The target is a DUF5333 family protein from Roseobacteraceae, and the chain shown may be only one domain of it. DUF means "domain of unknown function", so the surface itself has to teach us what it accepts.

Target sequence: MAQAKQDPMMGAAALSAAIHIARDCDGIGLVGGQSEADFLQSASKTLKRQGFRRQAVLKLVYYSKAGVLAKATDQLLAGVGASLADKRALCGHGRKVVGANDLVGQFLERN

The binder is a nanobody, a single antibody domain that makes contact mostly through three loops, CDR1, CDR2 and CDR3. Residues are numbered sequentially along each chain, not by an antibody scheme.

Starting binder sequence: DVQLQASGGGSVQAGGSLRLSCVASQNILDFIYMGWYRQVPGSQRERVALIIGDRITYAGSVEGRFTISRDNAKNSIYLQMNNLKPEDSAVYYCRAADLFSYWGQGTQVTVSS

Backbone model:
């Protein structure tokens, strides 16, 4: 918890990974049953209020495979044997961590 | 660093009411969401009610009976639980999340027939 709190980009990457899991993986959604748009709007307001870099907030809100957030997201997923391009590995990881006290799983719940 | 203090649990008869409170150690506007979850032994924690941004959502089993609210000045959220049923018996947890998740200790709610 303390180490993750020290790196807002990794937290944003974890949120981005959760959004992709919720989008691509059957039976897994965002916490509270929220639409992606509503979740991103609330997350963007909170992260901006906390002073996260504008680039990270914009990439989180508007989703980009080529941006700094997309790279951080892929690096985070690679660390657990997953990737955005490999739906089977992505959803396998999602099922493993959904609802857990985990950087990614904290934003997910089973539908 | 982030601490959540939940209180207000107890025992009531079916049809009764309870009000849960959760006080955060920091400005609750610094969280992406806050809400209430509950857990019975042997099950995963389930969402009861959630505030995310300006939206509120409820589990279907509690909608119409439970009301979540927020007092930003007191850094608190509340859960008003009316018309309680035995199936509402659980440990209730306050949750807050920014880029990370924080949980309160939990407070027991017991509803007897």
């Amino acid at each position: 918890m303390a180490q993750a709190k020290q790196d807002p980009m990794m937290g944003a990457a974890a949120l981005s990974a959760a959004i992709h899991i919720a989008r691509d993986c059957d039976g897994i959604g965002l916490v509270g049953g929220q639409s992606e748009a509503d979740f991103l709007q609330s997350a963007s307001k909170t992260l901006k209020r906390q002073g996260f870099r504008r680039q990270a907030v914009l990439k989180l809100v508007y989703y980009s495979k080529a941006g700094v957030l997309a790279k951080a997201t892929d690096q985070l997923l690679a660390g657990v044997g997953a990737s955005l391009a490999d739906k089977r590995a992505l959803c396998g990881h999602g099922r493993k961590v959904v609802g857990a006290n985990d950087l990614v799983g904290q934003f997910l719940e089973r539908n | 660093d982030v601490q959540l203090q939940a209180s207000g649990g107890g025992s009531v008869q079916a049809g009764g009411s309870l009000r849960l409170s959760c006080v955060a150690s920091q400005n609750i506007l610094d969280f992406i969401y806050m809400g209430w979850y509950r857990q019975v032994p042997g099950s995963q924690r389930e969402r009861v009610a959630l505030i995310i941004g300006d939206r509120i959502t409820y589990a279907g089993s509690v909608e119409g009976r439970f009301t979540i609210s927020r007092d930003n000045a007191k850094n608190s959220i509340y859960l008003q639980m009316n018309n309680l049923k035995p199936e509402d018996s659980a440990v209730y947890y306050c949750r807050a999340a920014d880029l990370f998740s924080y949980w309160g200790q939990g407070t027991q709610v017991t509803v007897s027939s």

The site is mostly helical. Its greasy part includes the target's Pro8, Gly11, Ala12, Leu47 and Phe107. Around this lie polar and charged groups: Arg49, Gln34, Asp38, Gln106 and Glu109. In the starting model, CDR1 lies over Ser42 to Arg49, CDR2 reaches Gln34 and Asp38, and CDR3 sets Leu99 and Phe100 against the greasy part. Every structure and every binding outcome here is computed; nothing was measured in a laboratory.

Each design is built on, and compared with, the best design so far.

## Design 1: positions 29 and 32

The edits are phenylalanine in place of Leu29 and glutamine in place of Ile32, both in CDR1. Leu29 rests on the target's Arg49. Ile32 sits against Ser42, Ala43, Thr46 and Phe107.

With both edits, the binder is predicted to bind the target far less readily, so the starting design stays the best. The model gives no reliable placement for either new residue. Glutamine's polarity may suit the greasy surroundings of position 32 poorly, but this pair cannot separate the two edits.

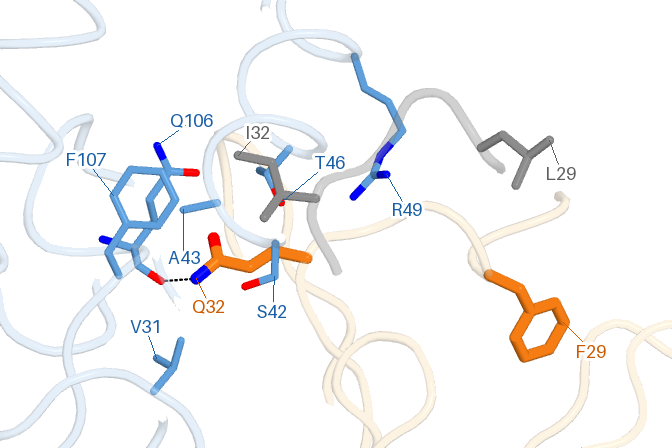
Phenylalanine in place of Leu29 and glutamine in place of Ile32, with old side chains gray, new ones orange and target residues, including Thr46, Arg49 and Phe107, blue. Throughout, dashed lines are the polar contacts of just the one model drawn; the description keeps to bonds found in a majority of the models.

## Design 2: position 99

The edit is lysine in place of Leu99, in CDR3. The leucine nestles among the target's Pro8, Gly11, Ala12, Leu47 and Phe52, and its backbone hydrogen-bonds to Gln106.

This binder is predicted to bind far more weakly than the best design so far, which is kept. Lysine has no dependable modelled position. The likely reason is charge: lysine carries a positive one into a mostly nonpolar pocket.

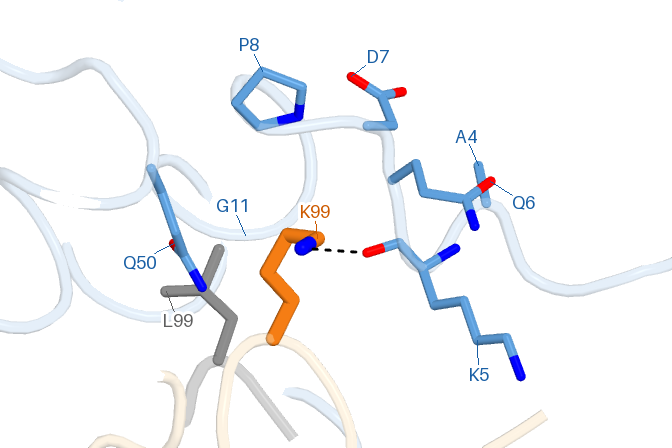
Lysine in place of Leu99, with the target's Pro8, Gly11 and Gln50 among the residues drawn.

## Design 3: positions 50 and 55

The edits are valine in place of Leu50 and isoleucine in place of Arg55, both in CDR2. Leu50 only grazes the target's Val31 and Gly32. Arg55 hydrogen-bonds to Gln34 and forms a salt bridge with Asp38.

The affinity flag is down, as a prediction, and the best design is unchanged. Neither new side chain is placed with confidence. Isoleucine cannot replace arginine's charge or hydrogen bonds, which may matter here, though the valine edit could also contribute.

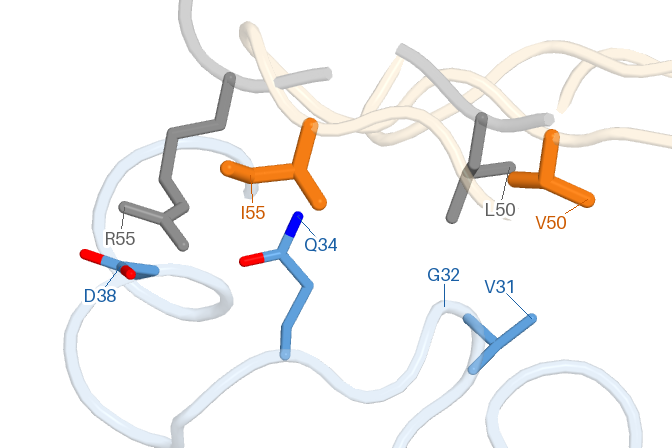
Valine in place of Leu50 and isoleucine in place of Arg55, near the target's Val31, Gly32, Gln34 and Asp38.

## Design 4: positions 30 and 55

The edits are serine in place of Asp30, in CDR1, and serine in place of Arg55, in CDR2. Each old residue makes a salt bridge: Asp30 with the target's Arg49, Arg55 with its Asp38.

With both serines, the binder is predicted to bind the target far more readily, and both are carried forward. Ser30 still rests on Arg49, while Ser55 makes only slight contact with Gln34. Two salt bridges have gone, so the contacts do not explain the gain, and the pair leaves the credit unassigned.

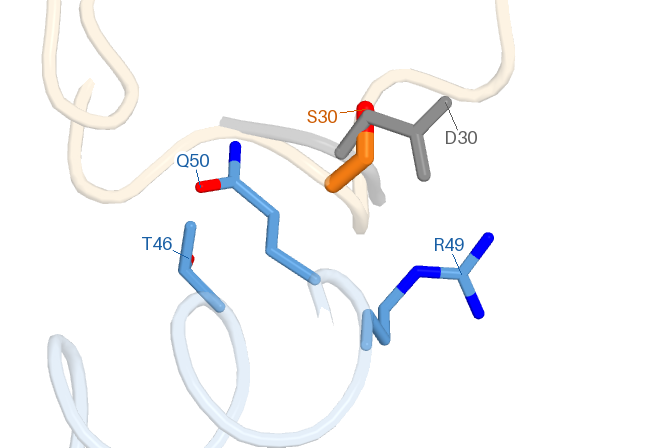
Serine in place of Asp30, with the target's Thr46, Arg49 and Gln50.

## Design 5: position 30

The edit is histidine in place of Ser30, the CDR1 residue just introduced, which leans on the target's Arg49.

This binder is predicted to bind more strongly than the best design so far, and His30 is carried forward. It keeps the contact with Arg49, adds a hydrogen bond to it, and its backbone now hydrogen-bonds to Thr46. The larger polar side chain probably helps by giving Arg49 more to interact with.

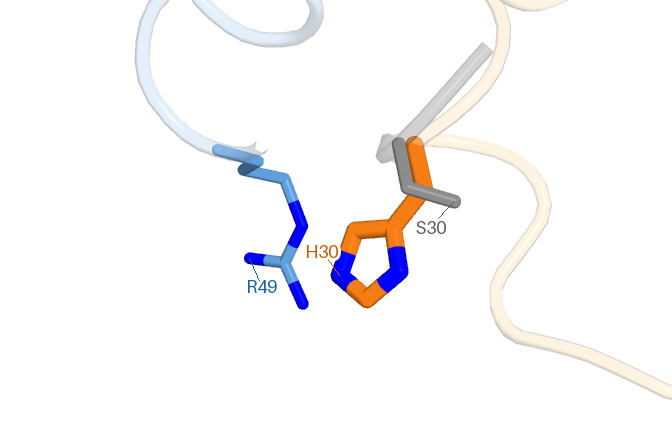
Histidine in place of Ser30, beside the target's Arg49.

## Design 6: position 98

The edit is tryptophan in place of Asp98, in CDR3. The aspartate has only light contact with the target's Thr46 and Phe107.

The affinity flag is sharply down, again a prediction, and Asp98 stays. Tryptophan gains many contacts, touching Gly11, Leu15, Leu47 and Gln50, yet the whole pose shifts. His30 loses its hydrogen bonds to Thr46 and Arg49, and Leu99 loses touch with Gly11. The bulky ring probably claims space at the expense of contacts already in place.

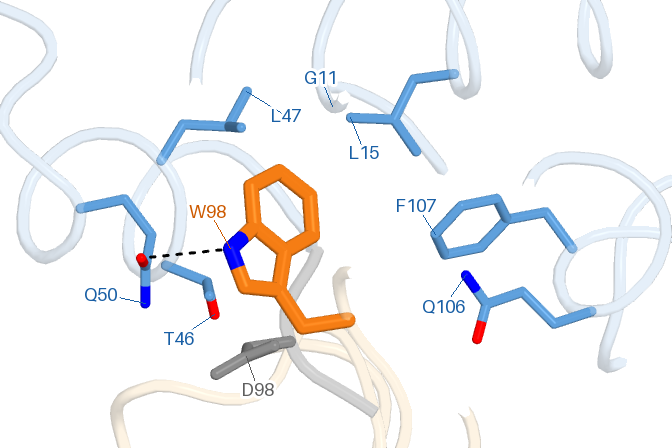
Tryptophan in place of Asp98, with the target's Gly11, Leu15, Leu47 and Gln50 among the residues drawn.

## Design 7: position 32

The edit is tyrosine in place of Ile32, in CDR1. In the best design so far, the isoleucine lies against the target's Ala43, Thr46 and Phe107.

The binder is now predicted to bind the target far less readily, and Ile32 is retained. Tyrosine has no trustworthy modelled pose. It is larger than isoleucine and carries a polar hydroxyl, so either size or polarity may be the problem.

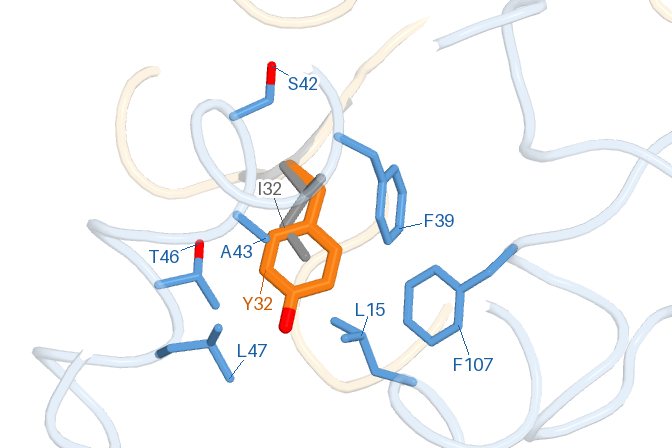
Tyrosine in place of Ile32, laid onto the earlier design's pose, near the target's Phe39, Ala43, Thr46 and Phe107.

## Design 8: position 100

The edit is lysine in place of Phe100, in CDR3. The phenylalanine covers the target's Gln6, Asp7, Gly11 and Leu103.

This binder is predicted to bind far more weakly than the best design so far, and Phe100 stays. Lysine only brushes Gln6 and Gln106, and the neighboring Leu99 loses its contact with Ala12. A flexible, charged chain is probably a poor substitute for a broad aromatic ring here.

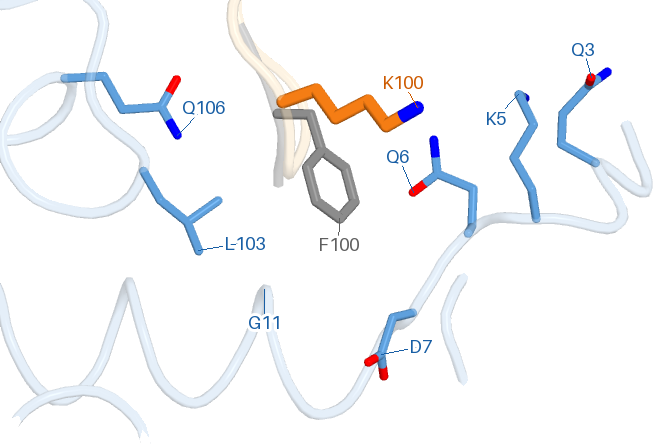
Lysine in place of Phe100, with the target's Gln6, Asp7, Gly11 and Leu103 among the residues drawn.

## Design 9: position 97

The edit is valine in place of Ala97, near the start of CDR3. The small alanine just reaches the target's Gln106.

The affinity flag is up, as a prediction, and Val97 is carried forward. It now sits firmly against both Gln106 and Phe107. The likely reason is simple: a slightly larger nonpolar side chain covers more of this surface.

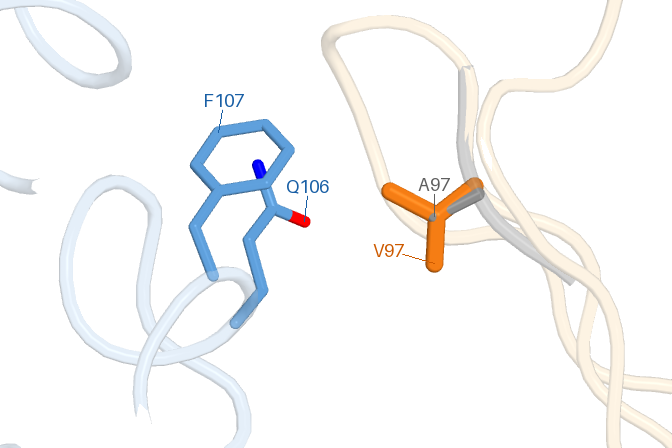
Valine in place of Ala97, beside the target's Gln106 and Phe107.

## Design 10: positions 55 and 95

The edits are arginine in place of Ser55, in CDR2, and glycine in place of Arg95, in CDR3. Ser55 now hydrogen-bonds to the target's Gln34. Arg95 lightly touches Ala100, Asn101 and Gln106.

With both edits, the binder is predicted to bind the target far less readily, so neither is kept. Arg55 rests on Gln34 without regaining a salt bridge to Asp38, and Gly95 has no lasting contact. Elsewhere, the binder's Arg47 gives up its salt bridge with Glu109 for other contacts. The edits' shares cannot be separated.

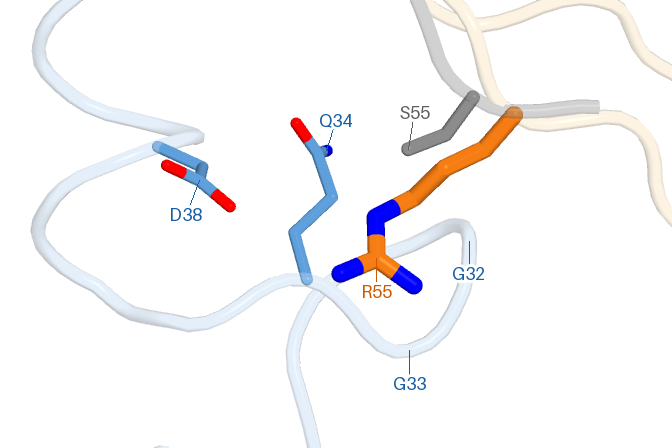
Arginine in place of Ser55, near the target's Gly32, Gly33, Gln34 and Asp38.

## Design 11: positions 95 and 98

The edits are leucine in place of Arg95 and threonine in place of Asp98, both in CDR3. Each old residue has only glancing contact: Arg95 with the target's Ala100, Asn101 and Gln106, Asp98 with Thr46, Gln50 and Phe107.

This binder is predicted to bind more weakly than the best design so far, which stands. Leu95 finds no stable partner and Thr98 just grazes Phe107. Val97 also loses Gln106, and Phe100 loses Pro8. The loop may be sensitive to losing these charged residues, but the contacts do not say which matters.

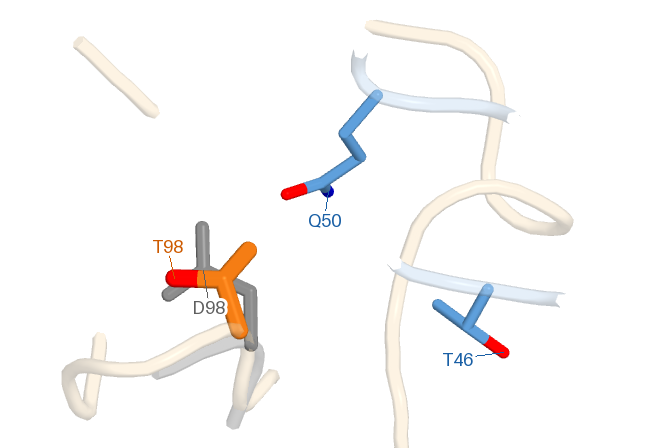
Threonine in place of Asp98, with the target's Thr46 and Gln50.

## Design 12: positions 57 and 97

The edits are serine in place of Thr57, in CDR2, and leucine in place of Val97, in CDR3. Thr57 touches the target's Gly32; Val97 touches Gln106 and Phe107.

The affinity flag is down, as a prediction, and both old residues stay. The new residues keep the same direct contacts. The losses are nearby: Ile32 leaves Phe107, and Ser55 drops its hydrogen bond to Gln34. Leucine's extra size may disturb the packing, but the serine edit is not ruled out.

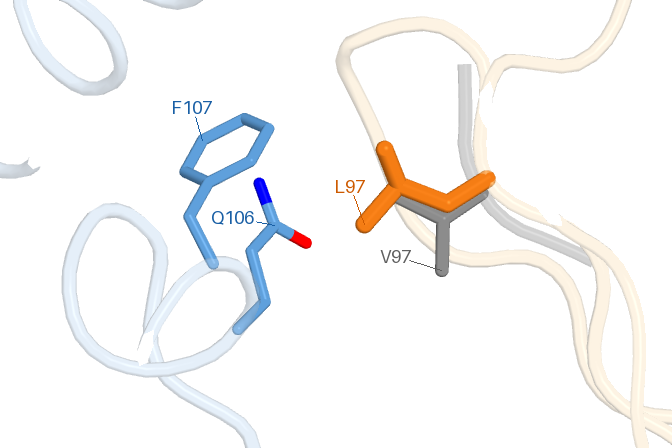
Leucine in place of Val97, beside the target's Gln106 and Phe107.

## Design 13: position 99

The edit is asparagine in place of Leu99, in CDR3. The leucine contacts the target's Gly11, Ala12, Leu47 and Gln50, with a backbone hydrogen bond to Gln106.

The binder is now predicted to bind the target far less readily, and Leu99 stays. Asparagine keeps the backbone bond but touches Gln6 instead of the pocket. A polar side chain probably gains little among nonpolar neighbors, and the surviving backbone bond does not make up for it.

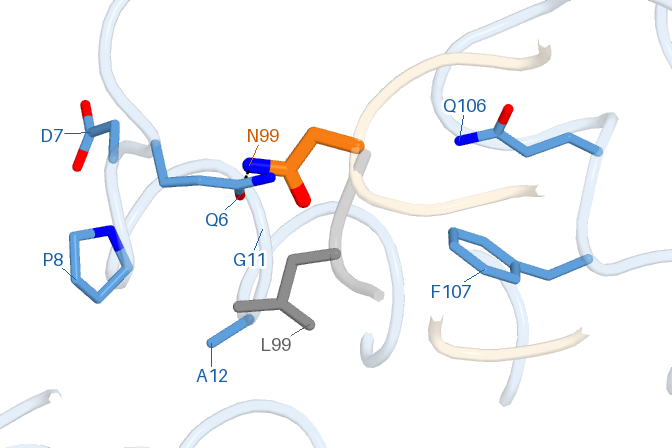
Asparagine in place of Leu99, with the target's Gln6, Gly11, Ala12 and Gln106 among the residues drawn.

## Design 14: positions 29 and 30

The edits are tryptophan in place of Leu29 and asparagine in place of His30, both in CDR1. Leu29 has slight contact with the target's Lys45. His30 touches and hydrogen-bonds to Arg49, and its backbone bonds to Thr46.

This binder is predicted to bind about as strongly as the best design so far, which is kept. Trp29 still only skims Lys45. Asn30 keeps the backbone bond and the contact with Arg49, but not the hydrogen bond to it. The retained contacts may explain the even result, though opposing effects could also cancel.

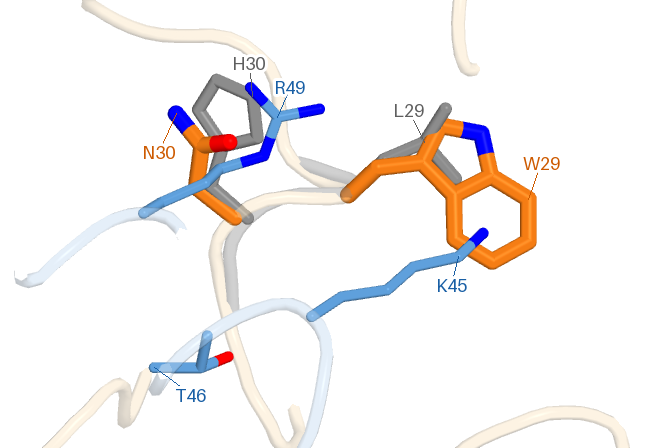
Tryptophan in place of Leu29 and asparagine in place of His30, near the target's Lys45, Thr46 and Arg49.

## Design 15: positions 100 and 102

The edits are leucine in place of Phe100 and glutamine in place of Tyr102, both in CDR3. Phe100 covers the target's Gln6, Asp7, Pro8, Gly11 and Leu103. Tyr102 rests on Gln6 and hydrogen-bonds to it.

The affinity flag is sharply down, as a prediction, and both aromatics stay. Leu100 reaches only Gln6, and Gln102 has no settled contact. The backbone bonds from Leu99 and Ser101 to Gln106 also vanish. Losing two aromatic rings probably strips away much of the coverage, but the shares are unknown.

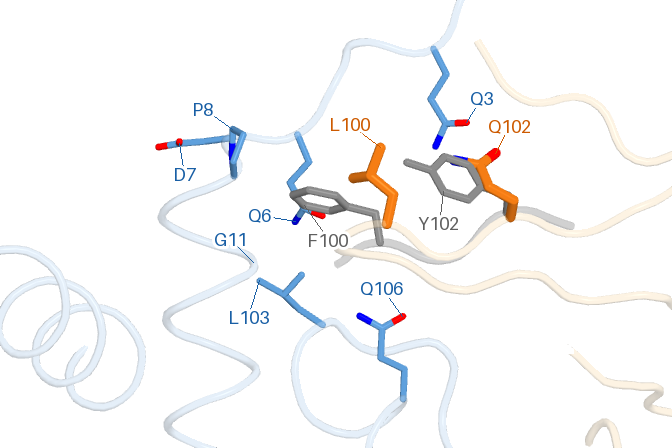
Leucine in place of Phe100 and glutamine in place of Tyr102, with the target's Gln6, Pro8, Gly11 and Leu103 among the residues drawn.

## Design 16: positions 30 and 97

The edits are serine in place of His30, in CDR1, and glutamate in place of Val97, in CDR3. His30 engages the target's Arg49 and Thr46; Val97 lies on Gln106 and Phe107.

With both edits, the binder is predicted to bind the target far less readily, and neither is kept. Neither new residue is placed reliably. Serine was workable at position 30 in an earlier best design, so glutamate's charge beside Phe107 is a plausible suspect, though not an isolated one.

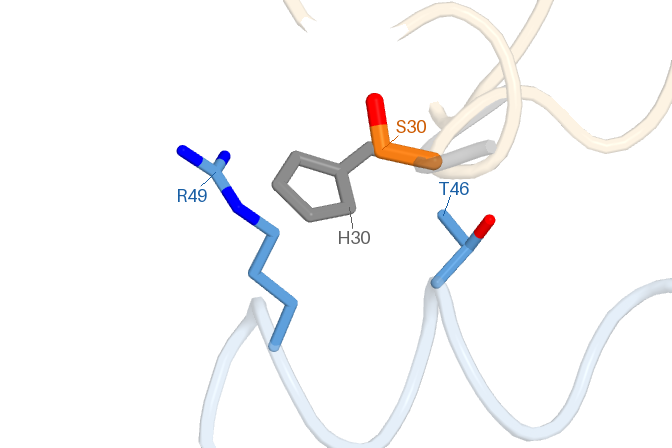
Serine in place of His30, laid onto the earlier design's pose, near the target's Thr46 and Arg49.

## Design 17: position 30

The edit is aspartate in place of His30, in CDR1, which returns the starting residue. His30 has its hydrogen bond and contact with the target's Arg49, plus the backbone bond to Thr46.

This binder is predicted to bind about as strongly as the best design so far, and His30 stays. Asp30 keeps the backbone bond and forms a salt bridge with Arg49. Opposite charges probably make up for the lost histidine contacts.

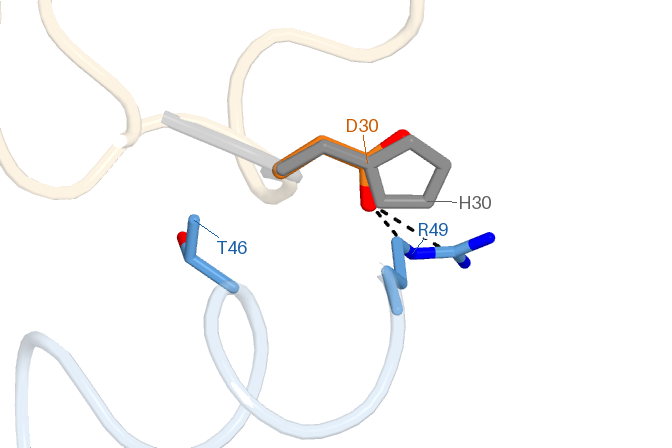
Aspartate in place of His30, near the target's Thr46 and Arg49.

## Design 18: position 32

The edit is glutamine in place of Ile32, in CDR1, this time alone. The isoleucine lies against the target's Ala43, Thr46 and Phe107.

The affinity flag is sharply down, as a prediction, and Ile32 stays. Glutamine makes only loose contact with Phe39, Ser42, Ala43, Thr46 and Phe107, and His30 loses its hydrogen bonds to Thr46 and Arg49. A polar side chain probably fits this nonpolar patch poorly.

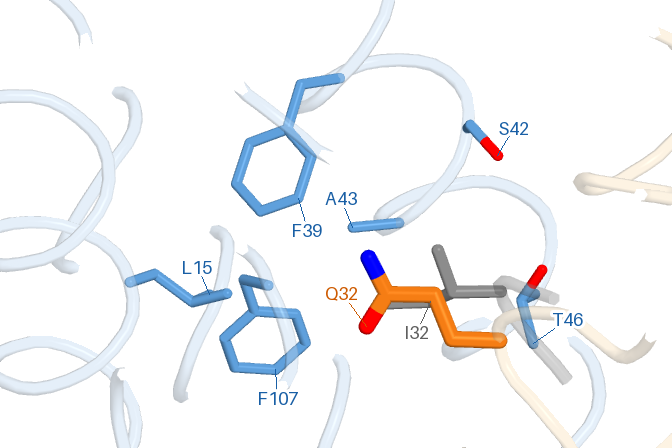
Glutamine in place of Ile32, with the target's Phe39, Ala43, Thr46 and Phe107 among the residues drawn.

## The final design

The overall best is the design reached at position 97. It differs from the start by histidine in place of Asp30, serine in place of Arg55 and valine in place of Ala97, and is predicted to bind far more strongly than the start.

Final binder sequence: DVQLQASGGGSVQAGGSLRLSCVASQNILHFIYMGWYRQVPGSQRERVALIIGDSITYAGSVEGRFTISRDNAKNSIYLQMNNLKPEDSAVYYCRAVDLFSYWGQGTQVTVSS

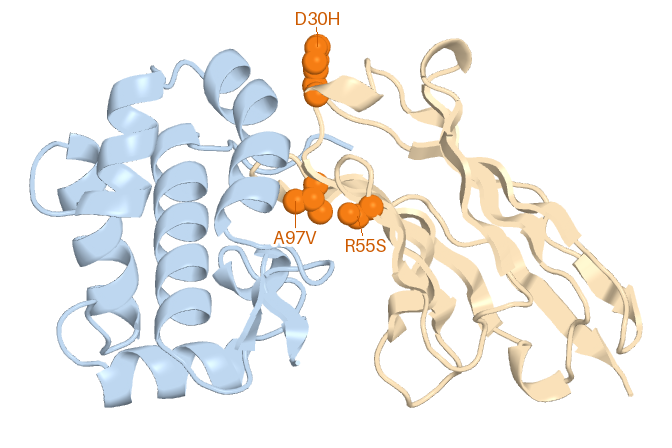
The whole final complex, with the target pale blue, the binder pale orange and the side chains that differ from the start shown as orange spheres.

## What this target wants from a binder

The predictions favor a greasy center. Position 99 wants leucine against the target's Gly11, Ala12 and Leu47; lysine and asparagine both fare far worse. Position 32 wants isoleucine near Ala43, Thr46 and Phe107, with glutamine and tyrosine both disfavored. Position 100 favors phenylalanine: lysine alone is far worse, and leucine fails alongside the loss of Tyr102, whose own role stays unproven.

Position 97 favors a modest nonpolar side chain. Valine improves on alanine, while leucine and glutamate do worse only in pairs, so their effects are less certain.

At position 30, the predictions favor a polar partner for Arg49. Histidine beats serine and roughly equals aspartate; asparagine also holds level, though paired with another edit. That hints that the large gain from the two serines owed more to position 55 than to position 30. Serine is the safer choice at 55, since arginine's return coincides with a large predicted loss, but no edit there was tested alone.

What to avoid, then, is charge or added polarity in the greasy center, and bulk at position 98, where tryptophan gains contacts but shifts the pose. Arg95 and Asp98 are best left alone for now, despite their faint contacts. Count what an edit costs its neighbors as well as what it touches.